# What a Bacillus Sporulation Protein Asks of a Minibinder

The target is the sporulation protein from Bacillus sp. HMF5848, or possibly one domain of it.

Target sequence: MMLWNYMSFSKIGTARVDLILPKDTYSPGDIIKGYYFIVGGARKQQVNRIESDFILFNQTEGTKKVIDFTTILTSKMITSAEENTFPFAFKIPFDIPFSSNDVSYYFHTRIAFHKGIESKDQDSIIIV

Starting binder, 63 residues: DEVDAEVNPDFVIIRSNPNVKRRLDGALYTAPDGTRYAYTLLIIKTKDGKLVPRLYEFKLPPQ

Backbone model:
């Protein structure tokens, strides 16, 4: 008797993406090397893009600014419940402020499939 | 030169650089002869300070 996969599907019916980083603290000019972890959803789907935006959130102003970004373009087919990875490499700009009570940083990651279905993830980091 | 890209058999990584101001679109296409290309449409800043769309093409190696 195999475990029913419907428990996995109860959270979603779509693939999921997670950006995996080696640590949560970096300095301006650092190169982050991590990876995207993708788990297939209920159906076979073609991944077209994986996009990460590096965002500065200013708590005092309540504003967000995309500082920089990276994109993967692919046509990889991912079958149901299949696990896949793609590399992530990102250079933190030199000219950004350190994290503080007023300034926070995160990656906002989106995965886009052939039919336009999206899944999202968010990963905070600290700049020192 | 204007775009930092890493080309692999199954995917292309596009990274920003100081001249790239916005990401508009991107896709991987297969030509009739089976050759695969990645296209990315970006807004770049020209030498005279104007923001213009530029389309970049990267040929993927055979699988």
């Amino acid at each position: 008797m195999m475990l029913w996969n419907y428990m996995s599907f109860s959270k979603i019916g779509t693939a999921r993406v997670d950006l995996i980083l080696p640590k949560d603290t970096y300095s301006p000019g650092d190169i982050i090397k991590g990876y995207y972890f993708i788990v297939g959803g209920a159906r076979k789907q073609q991944v077209n893009r994986i996009e990460s935006d590096f965002i500065l959130f200013n708590q005092t102003e309540g504003t967000k600014k995309v500082i920089d970004f990276t994109t993967i373009l692919t046509s990889k087919m991912i079958t149901s419940a299949e696990e896949n990875t793609f590399p992530f490499a990102f250079k933190i700009p030199f000219d950004i402020p350190f994290s503080s009570n007023d300034v926070s940083y995160y990656f906002h990651t989106r995965i886009a499939f052939h039919k336009g279905i999206e899944s999202k993830d968010q990963d905070s980091i600290i700049i020192v | 030169d204007e775009v930092d890209a890493e080309v692999n058999p199954d995917f292309v990584i596009i990274r920003s650089n100081p001249n790239v101001k916005r990401r508009l679109d991107g896709a991987l296409y297969t030509a009739p002869d089976g050759t695969r290309y990645a296209y990315t449409l970006l807004i770049i800043k020209t030498k005279d300070g104007k923001l213009v769309p530029r389309l970049y093409e990267f040929k993927l190696p055979p699988q």

Structures and outcomes alike are computed here: each verdict on binding is a model's prediction, not a laboratory measurement.

1. On the binder's second strand, V12 shares a backbone-to-backbone hydrogen bond with the target's L73. D25, on the third strand, forms a salt bridge with the target's R49, and Y39, on the fourth, only grazes L73. Which direction does predicted binding move with V12R/D25E/Y39F? Downward, by a wide margin, so the starting design stays the incumbent. The model cannot place this binder with confidence, so no new contacts can be read. R12 puts a long charged side chain where a small apolar one sat, which may hurt, but the three substitutions are not separated.

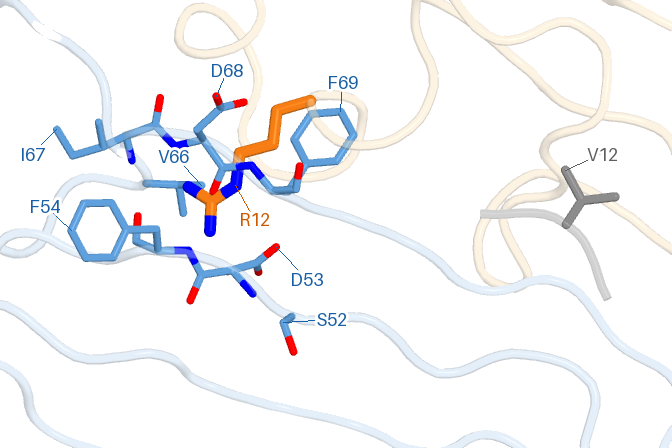
Close-up of V12R laid onto the earlier design's pose, with the old side chain gray, the new one orange and target residues including I67, D68 and F69 blue. In every panel, a dashed line is a polar contact in that particular model; the discussion ignores those that don't recur across predictions.

2. F11, on the second strand, packs against the target's I72, T74, F86 and P87. Is predicted binding impaired by F11Q, made alone? Yes, plainly impaired, and the incumbent stands. Q11 keeps only the contact with I72. The likely reason is polarity: glutamine's amide is a poor match for the apolar surface of F86 and P87, which an aromatic ring covers well.

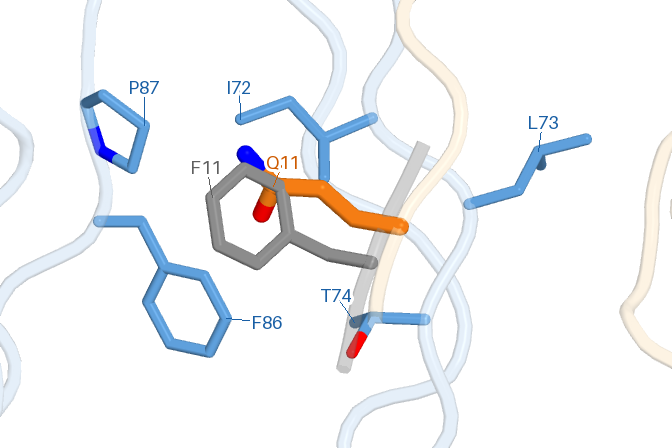
Close-up of F11Q beside target residues I72, L73, T74, F86 and P87.

3. I14, on the second strand, makes backbone hydrogen bonds to the target's T70 and T71. On the third strand, A27 sits lightly near L73, and L28 packs on T74. Explain what I14A/A27I/L28R does to the predicted binding of the binder. It impairs it severely, and the incumbent is kept. The binder has no reliable predicted placement, so the new contacts are unknown. Trimming I14 and charging L28 both remove apolar bulk, a plausible cause, though the candidate cannot say which substitution matters.

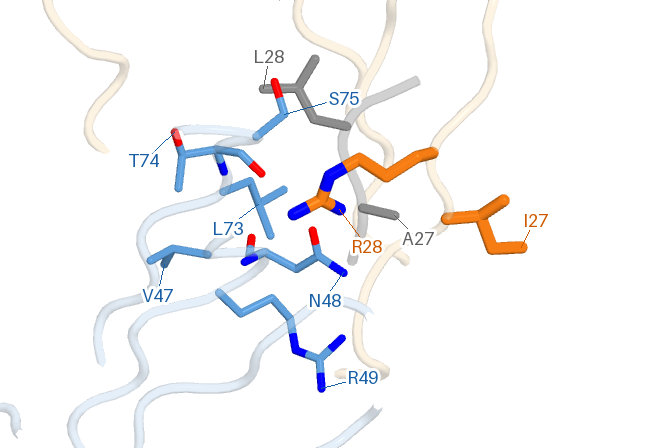
Close-up of A27I and L28R laid onto the earlier design's pose, near target residues N48, L73, T74 and S75.

4. The next candidate returns to F11 and its packing on I72, T74, F86 and P87. It also changes two third-strand residues: V20, which packs on the target's F69, and A27, which lies close to L73. Which direction does predicted binding move with F11Y/V20I/A27G? Upward, clearly, and this candidate becomes the incumbent. Y11 still packs on I72, F86 and P87, I20 still covers F69, and G27 lies lightly against N48, L73 and T74. Elsewhere V12 now packs on L73 and L28 gains a backbone pairing with T74, while R23 loses its salt bridge with E51. Tyrosine probably works because it stays aromatic, but the gain belongs to the set.

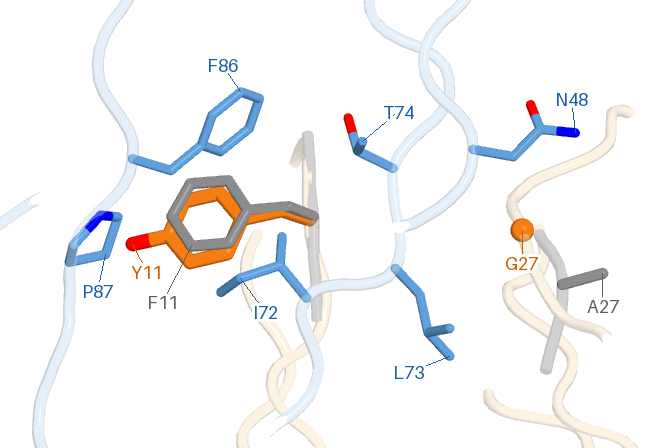
Close-up of F11Y and A27G with target residues N48, I72, L73, T74, F86 and P87.

5. In the new incumbent, I14 pairs backbone to backbone with the target's T71 and packs on L73. R23, on the third strand, packs on E51 and F69, forms a salt bridge with D53 and a hydrogen bond to T71, and lies near the like-charged R110. Is predicted binding impaired by I14K/R23E? Yes, heavily, and the incumbent holds. No trustworthy pose emerges from which to read contacts. E23 would bring negative charge towards the target's E51 and D53, and K14 would replace an apolar side chain with a charged one; either could be to blame.

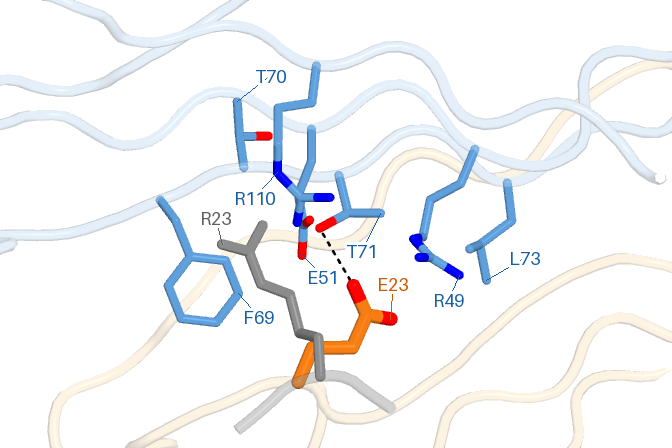
Close-up of R23E among target residues R49, E51, F69, T70, T71, L73 and R110.

6. R15, on the second strand, skims the target's F69. S16, in the loop that follows, hydrogen-bonds to D68, packs on D68 and F69, and pairs with F69 through the backbone. L28 packs on L73, T74 and S75 and pairs with T74's backbone. Explain what R15S/S16Y/L28M does to the predicted binding of the binder. It impairs it, plainly though not drastically, and the incumbent remains. Y16 keeps the backbone pairing and the packing on F69 but loses the hydrogen bond to D68; M28 keeps its packing but loses its backbone pairing. Meanwhile I14 now packs on T71, and A38 and T40 on L73. Those gains evidently do not compensate, and the losses cannot be assigned to one substitution.

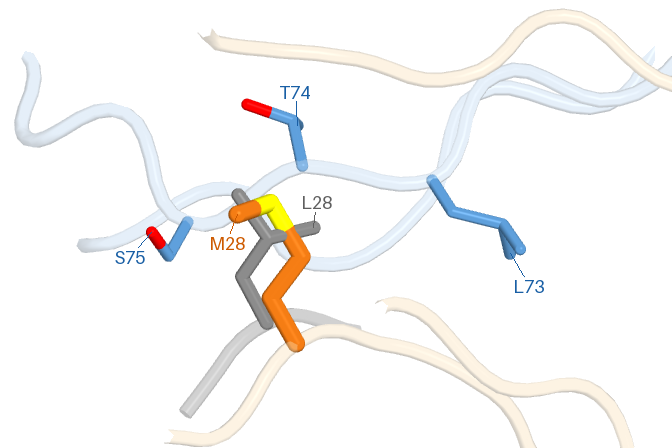
Close-up of L28M against target residues L73, T74 and S75.

7. R23 comes up again, with its salt bridge to D53, its hydrogen bond to T71, its packing on E51 and F69, and R110 close by. Which direction does predicted binding move with R23L, made alone? Upward, clearly, and L23 enters the incumbent. L23 packs on F69 and T71. S16 gains a side-chain hydrogen bond to F69's backbone and G26 a backbone hydrogen bond to R49, while V12's packing on L73 and L28's backbone pairing disappear. A salt bridge is given up, so the likely benefit is an apolar side chain against F69 and no positive charge beside R110.

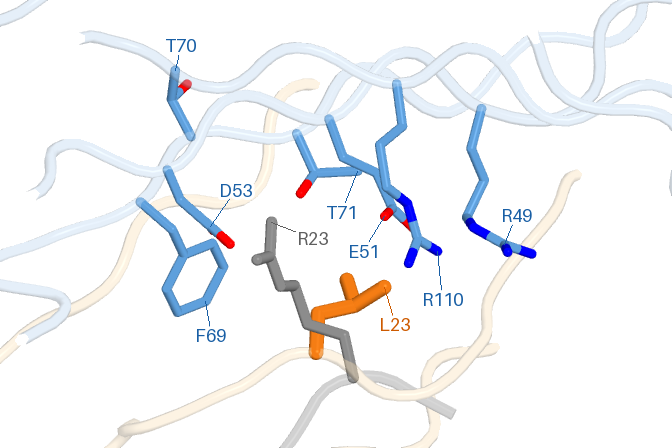
Close-up of R23L near target residues R49, E51, D53, F69, T70, T71 and R110.

8. D10, in a loop, makes a backbone hydrogen bond to the target's T74. R15 lies near F69, T70 and A89, and L23 packs on F69 and T71. Is predicted binding impaired by D10G/R15H/L23G? Yes, plainly, and the incumbent is unchanged. G10 keeps its backbone bond, H15 has no steady contact, and G23 comes only loosely near R49, E51 and R110. L28 regains its pairing with T74, but S16's backbone pairing with F69 and both contacts to R49, from D25 and G26, are lost. Glycine has no side chain to cover F69, a probable contributor within this set of three.

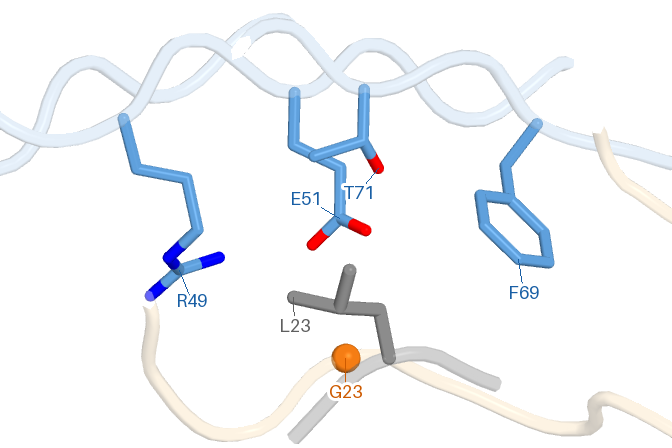
Close-up of L23G with target residues R49, E51, F69 and T71.

9. I13, on the second strand, lightly touches the target's T70, T71 and I72, and K21, on the third, grazes F69. Explain what I13V/K21R does to the predicted binding of the binder. It enhances it, clearly, and the pair joins the incumbent. V13 keeps the same light contacts, while R21 comes near I67 and D68 as well as F69. Arginine's positive charge near D68 may help, but the contacts change little and do not settle which substitution counts.

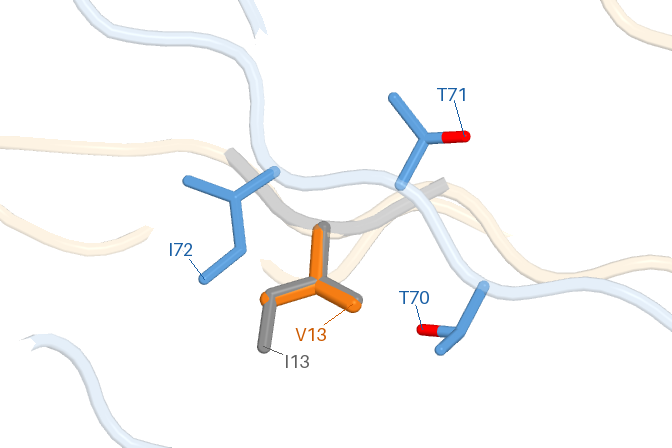
Close-up of I13V near target residues T70, T71 and I72.

10. R22, on the third strand, brushes the target's F69. D25 holds its salt bridge with R49, and E57, on the fifth strand, has no steady contact. Which direction does predicted binding move with R22Q/D25G/E57T? Downward, far down, so the incumbent stays. Q22 still brushes F69, G25 touches nothing steadily, and G26 loses its backbone hydrogen bond to R49. Losing the charge partner for R49 is a natural suspect, but the three substitutions are tied together.

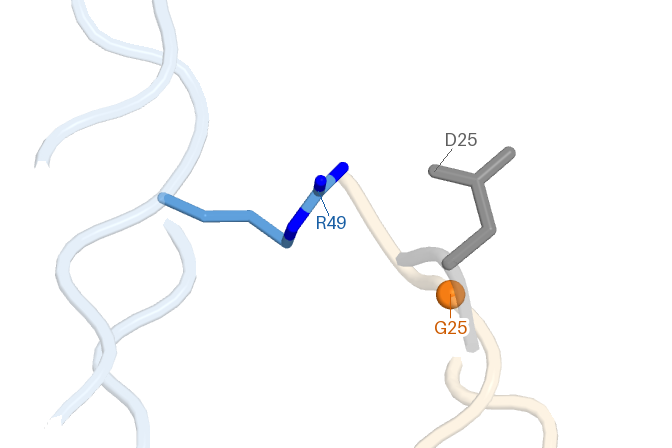
Close-up of D25G beside target residue R49.

11. I14 pairs with T71 through the backbone and packs on L73. S16 hydrogen-bonds to D68 and to F69's backbone, pairs with F69 through its own backbone, and packs on both residues. Is predicted binding impaired by I14P/S16D? Yes, very strongly, and the incumbent survives. The model finds no dependable placement. Proline lacks the backbone N–H that strand pairing often uses, and D16 would bring negative charge to the target's D68; each is a reasonable suspect, and neither is isolated.

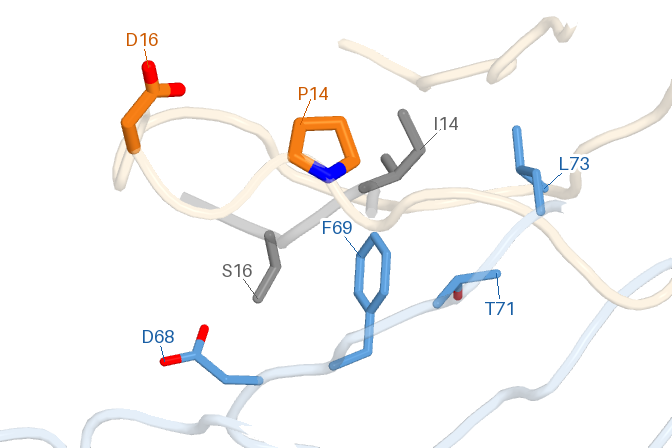
Close-up of I14P and S16D laid onto the earlier design's pose, near target residues D68, F69, T71 and L73.

12. R22 brushes F69, L23 packs on F69 and T71, and G27 sits lightly near L73. Explain what R22K/L23R/G27E does to the predicted binding of the binder. It impairs it greatly, and the incumbent is retained. R23 recovers its salt bridge with D53, its hydrogen bond to T71 and its packing on E51 and F69, but it is again close to R110. K22 has no steady contact, E27 stays loosely near N48 and L73, and S16 loses its side-chain bond to F69's backbone. The renewed like charge beside R110 may contribute, though the other two substitutions could matter too.

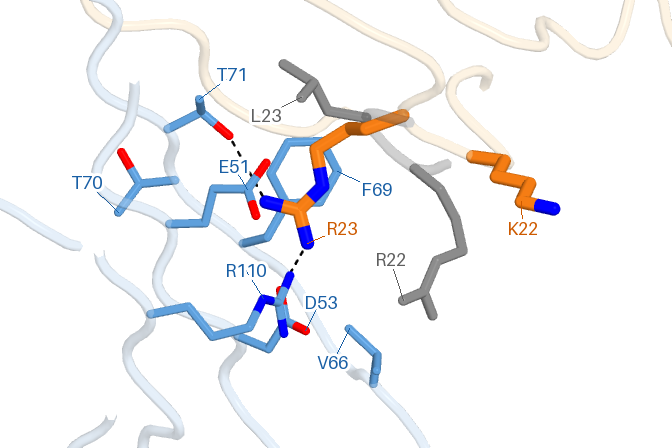
Close-up of R22K and L23R among target residues E51, D53, V66, F69, T70, T71 and R110.

13. R22 only brushes the target's F69. Which direction does predicted binding move with R22Q, made alone? Nowhere; it stays about level, and the incumbent is kept. Q22 has the same light contact, so this position probably asks little of its side chain's charge. R22Q is therefore unlikely to explain candidate 10's fall by itself.

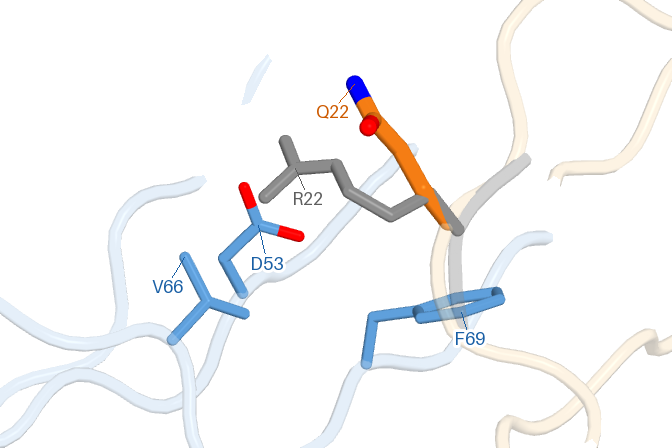
Close-up of R22Q near target residues D53, V66 and F69.

14. R22 brushes F69, D25 bridges to R49, and Y39 grazes L73. Is predicted binding impaired by R22Q/D25G/Y39R? No, it is preserved at about the same level, and the incumbent stays. Q22 and R39 keep their light contacts, and G25 lies near R49 without the salt bridge. That charge pair therefore looks dispensable in this combination, unless Y39R makes up for its loss.

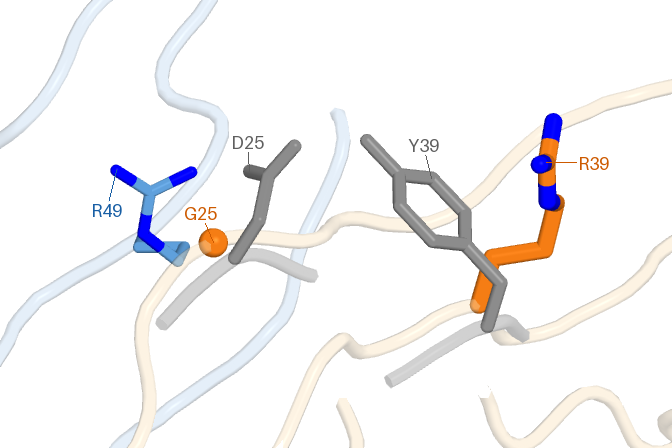
Close-up of D25G and Y39R with target residue R49.

15. R22 again brushes F69, and D25 again bridges to R49. Explain what R22I/D25L does to the predicted binding of the binder. It impairs it, plainly, and the incumbent remains. I22 still brushes F69 and L25 lies near R49, while L28 adds packing on S75 and G26 loses its backbone hydrogen bond to R49. An apolar leucine is a poor partner for a charged arginine, which may be part of the cause, but the pair is not separated.

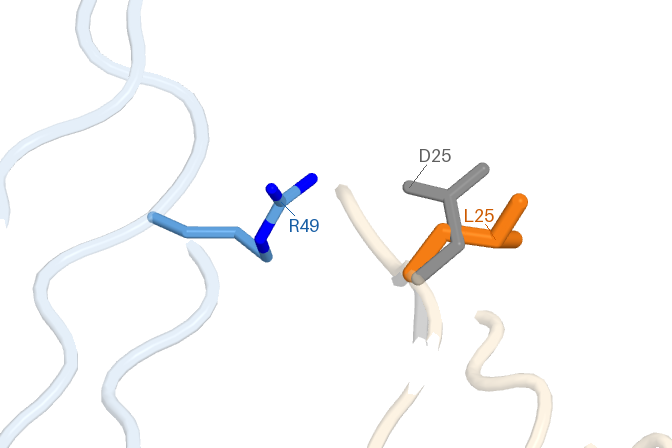
Close-up of D25L beside target residue R49.

16. I14 pairs with T71 through the backbone and packs on L73. Which direction does predicted binding move with I14F, made alone? Downward, by a wide margin, and the incumbent is not replaced. F14 keeps the pairing with T71, adds a backbone hydrogen bond to T70 and packs on F69, but no longer packs on L73. V13 gains packing on I72, while S16 loses its packing on D68 and its bond to F69's backbone. The larger ring probably does not suit the space isoleucine fills.

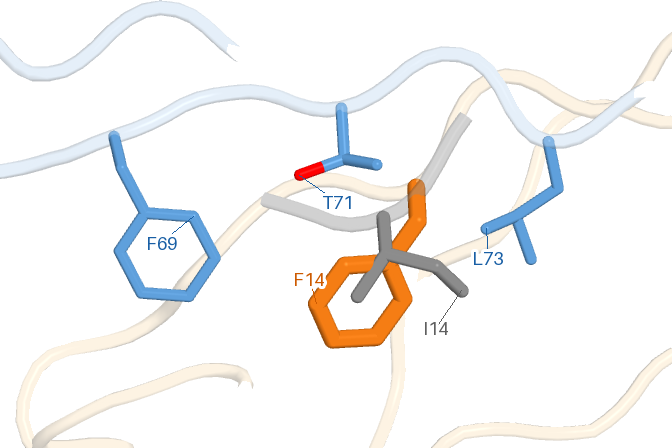
Close-up of I14F near target residues F69, T71 and L73.

The overall best is the incumbent from candidate 9, carrying F11Y/I13V/V20I/K21R/R23L/A27G and predicted to bind far better than the starting design.

Final sequence: DEVDAEVNPDYVVIRSNPNIRRLLDGGLYTAPDGTRYAYTLLIIKTKDGKLVPRLYEFKLPPQ

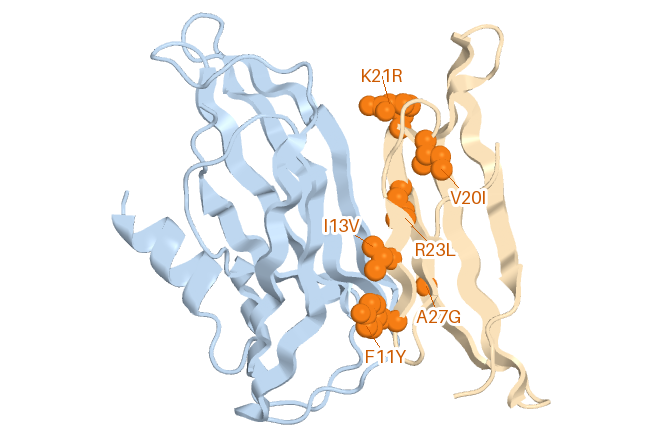
The whole final complex, with the target pale blue, the binder pale orange and the side chains that differ from the start shown as orange spheres.

What does this target want from a binder? The predictions favor an aromatic side chain at position 11, where F and Y both cover I72, F86 and P87 and Q does not. At 14 they favor isoleucine: phenylalanine alone does great harm, and alanine, lysine and proline appear only in candidates that fail badly. At 23 they favor leucine over arginine, beside F69 and away from charge conflict with R110; glutamate and glycine there appear only in weaker sets. Position 20 suits an aliphatic residue, V or I, on F69.

Other lessons are softer. Serine at 16 and leucine at 28 make useful contacts, and their replacements appear only in losing combinations. An acid at 25 can pair with R49, yet glycine is tolerated in one set, so it is helpful at most. Position 22 accepts R or Q equally. Backbone hydrogen bonds from D10, V12, I14, S16 and G26 help hold the edge together, and G26's is lost in several weaker candidates. The predictions advise against polar side chains facing F86 and P87, and against extra bulk at 14; they also give reason for caution with charge at 12, 14 or 28 and with proline at 14.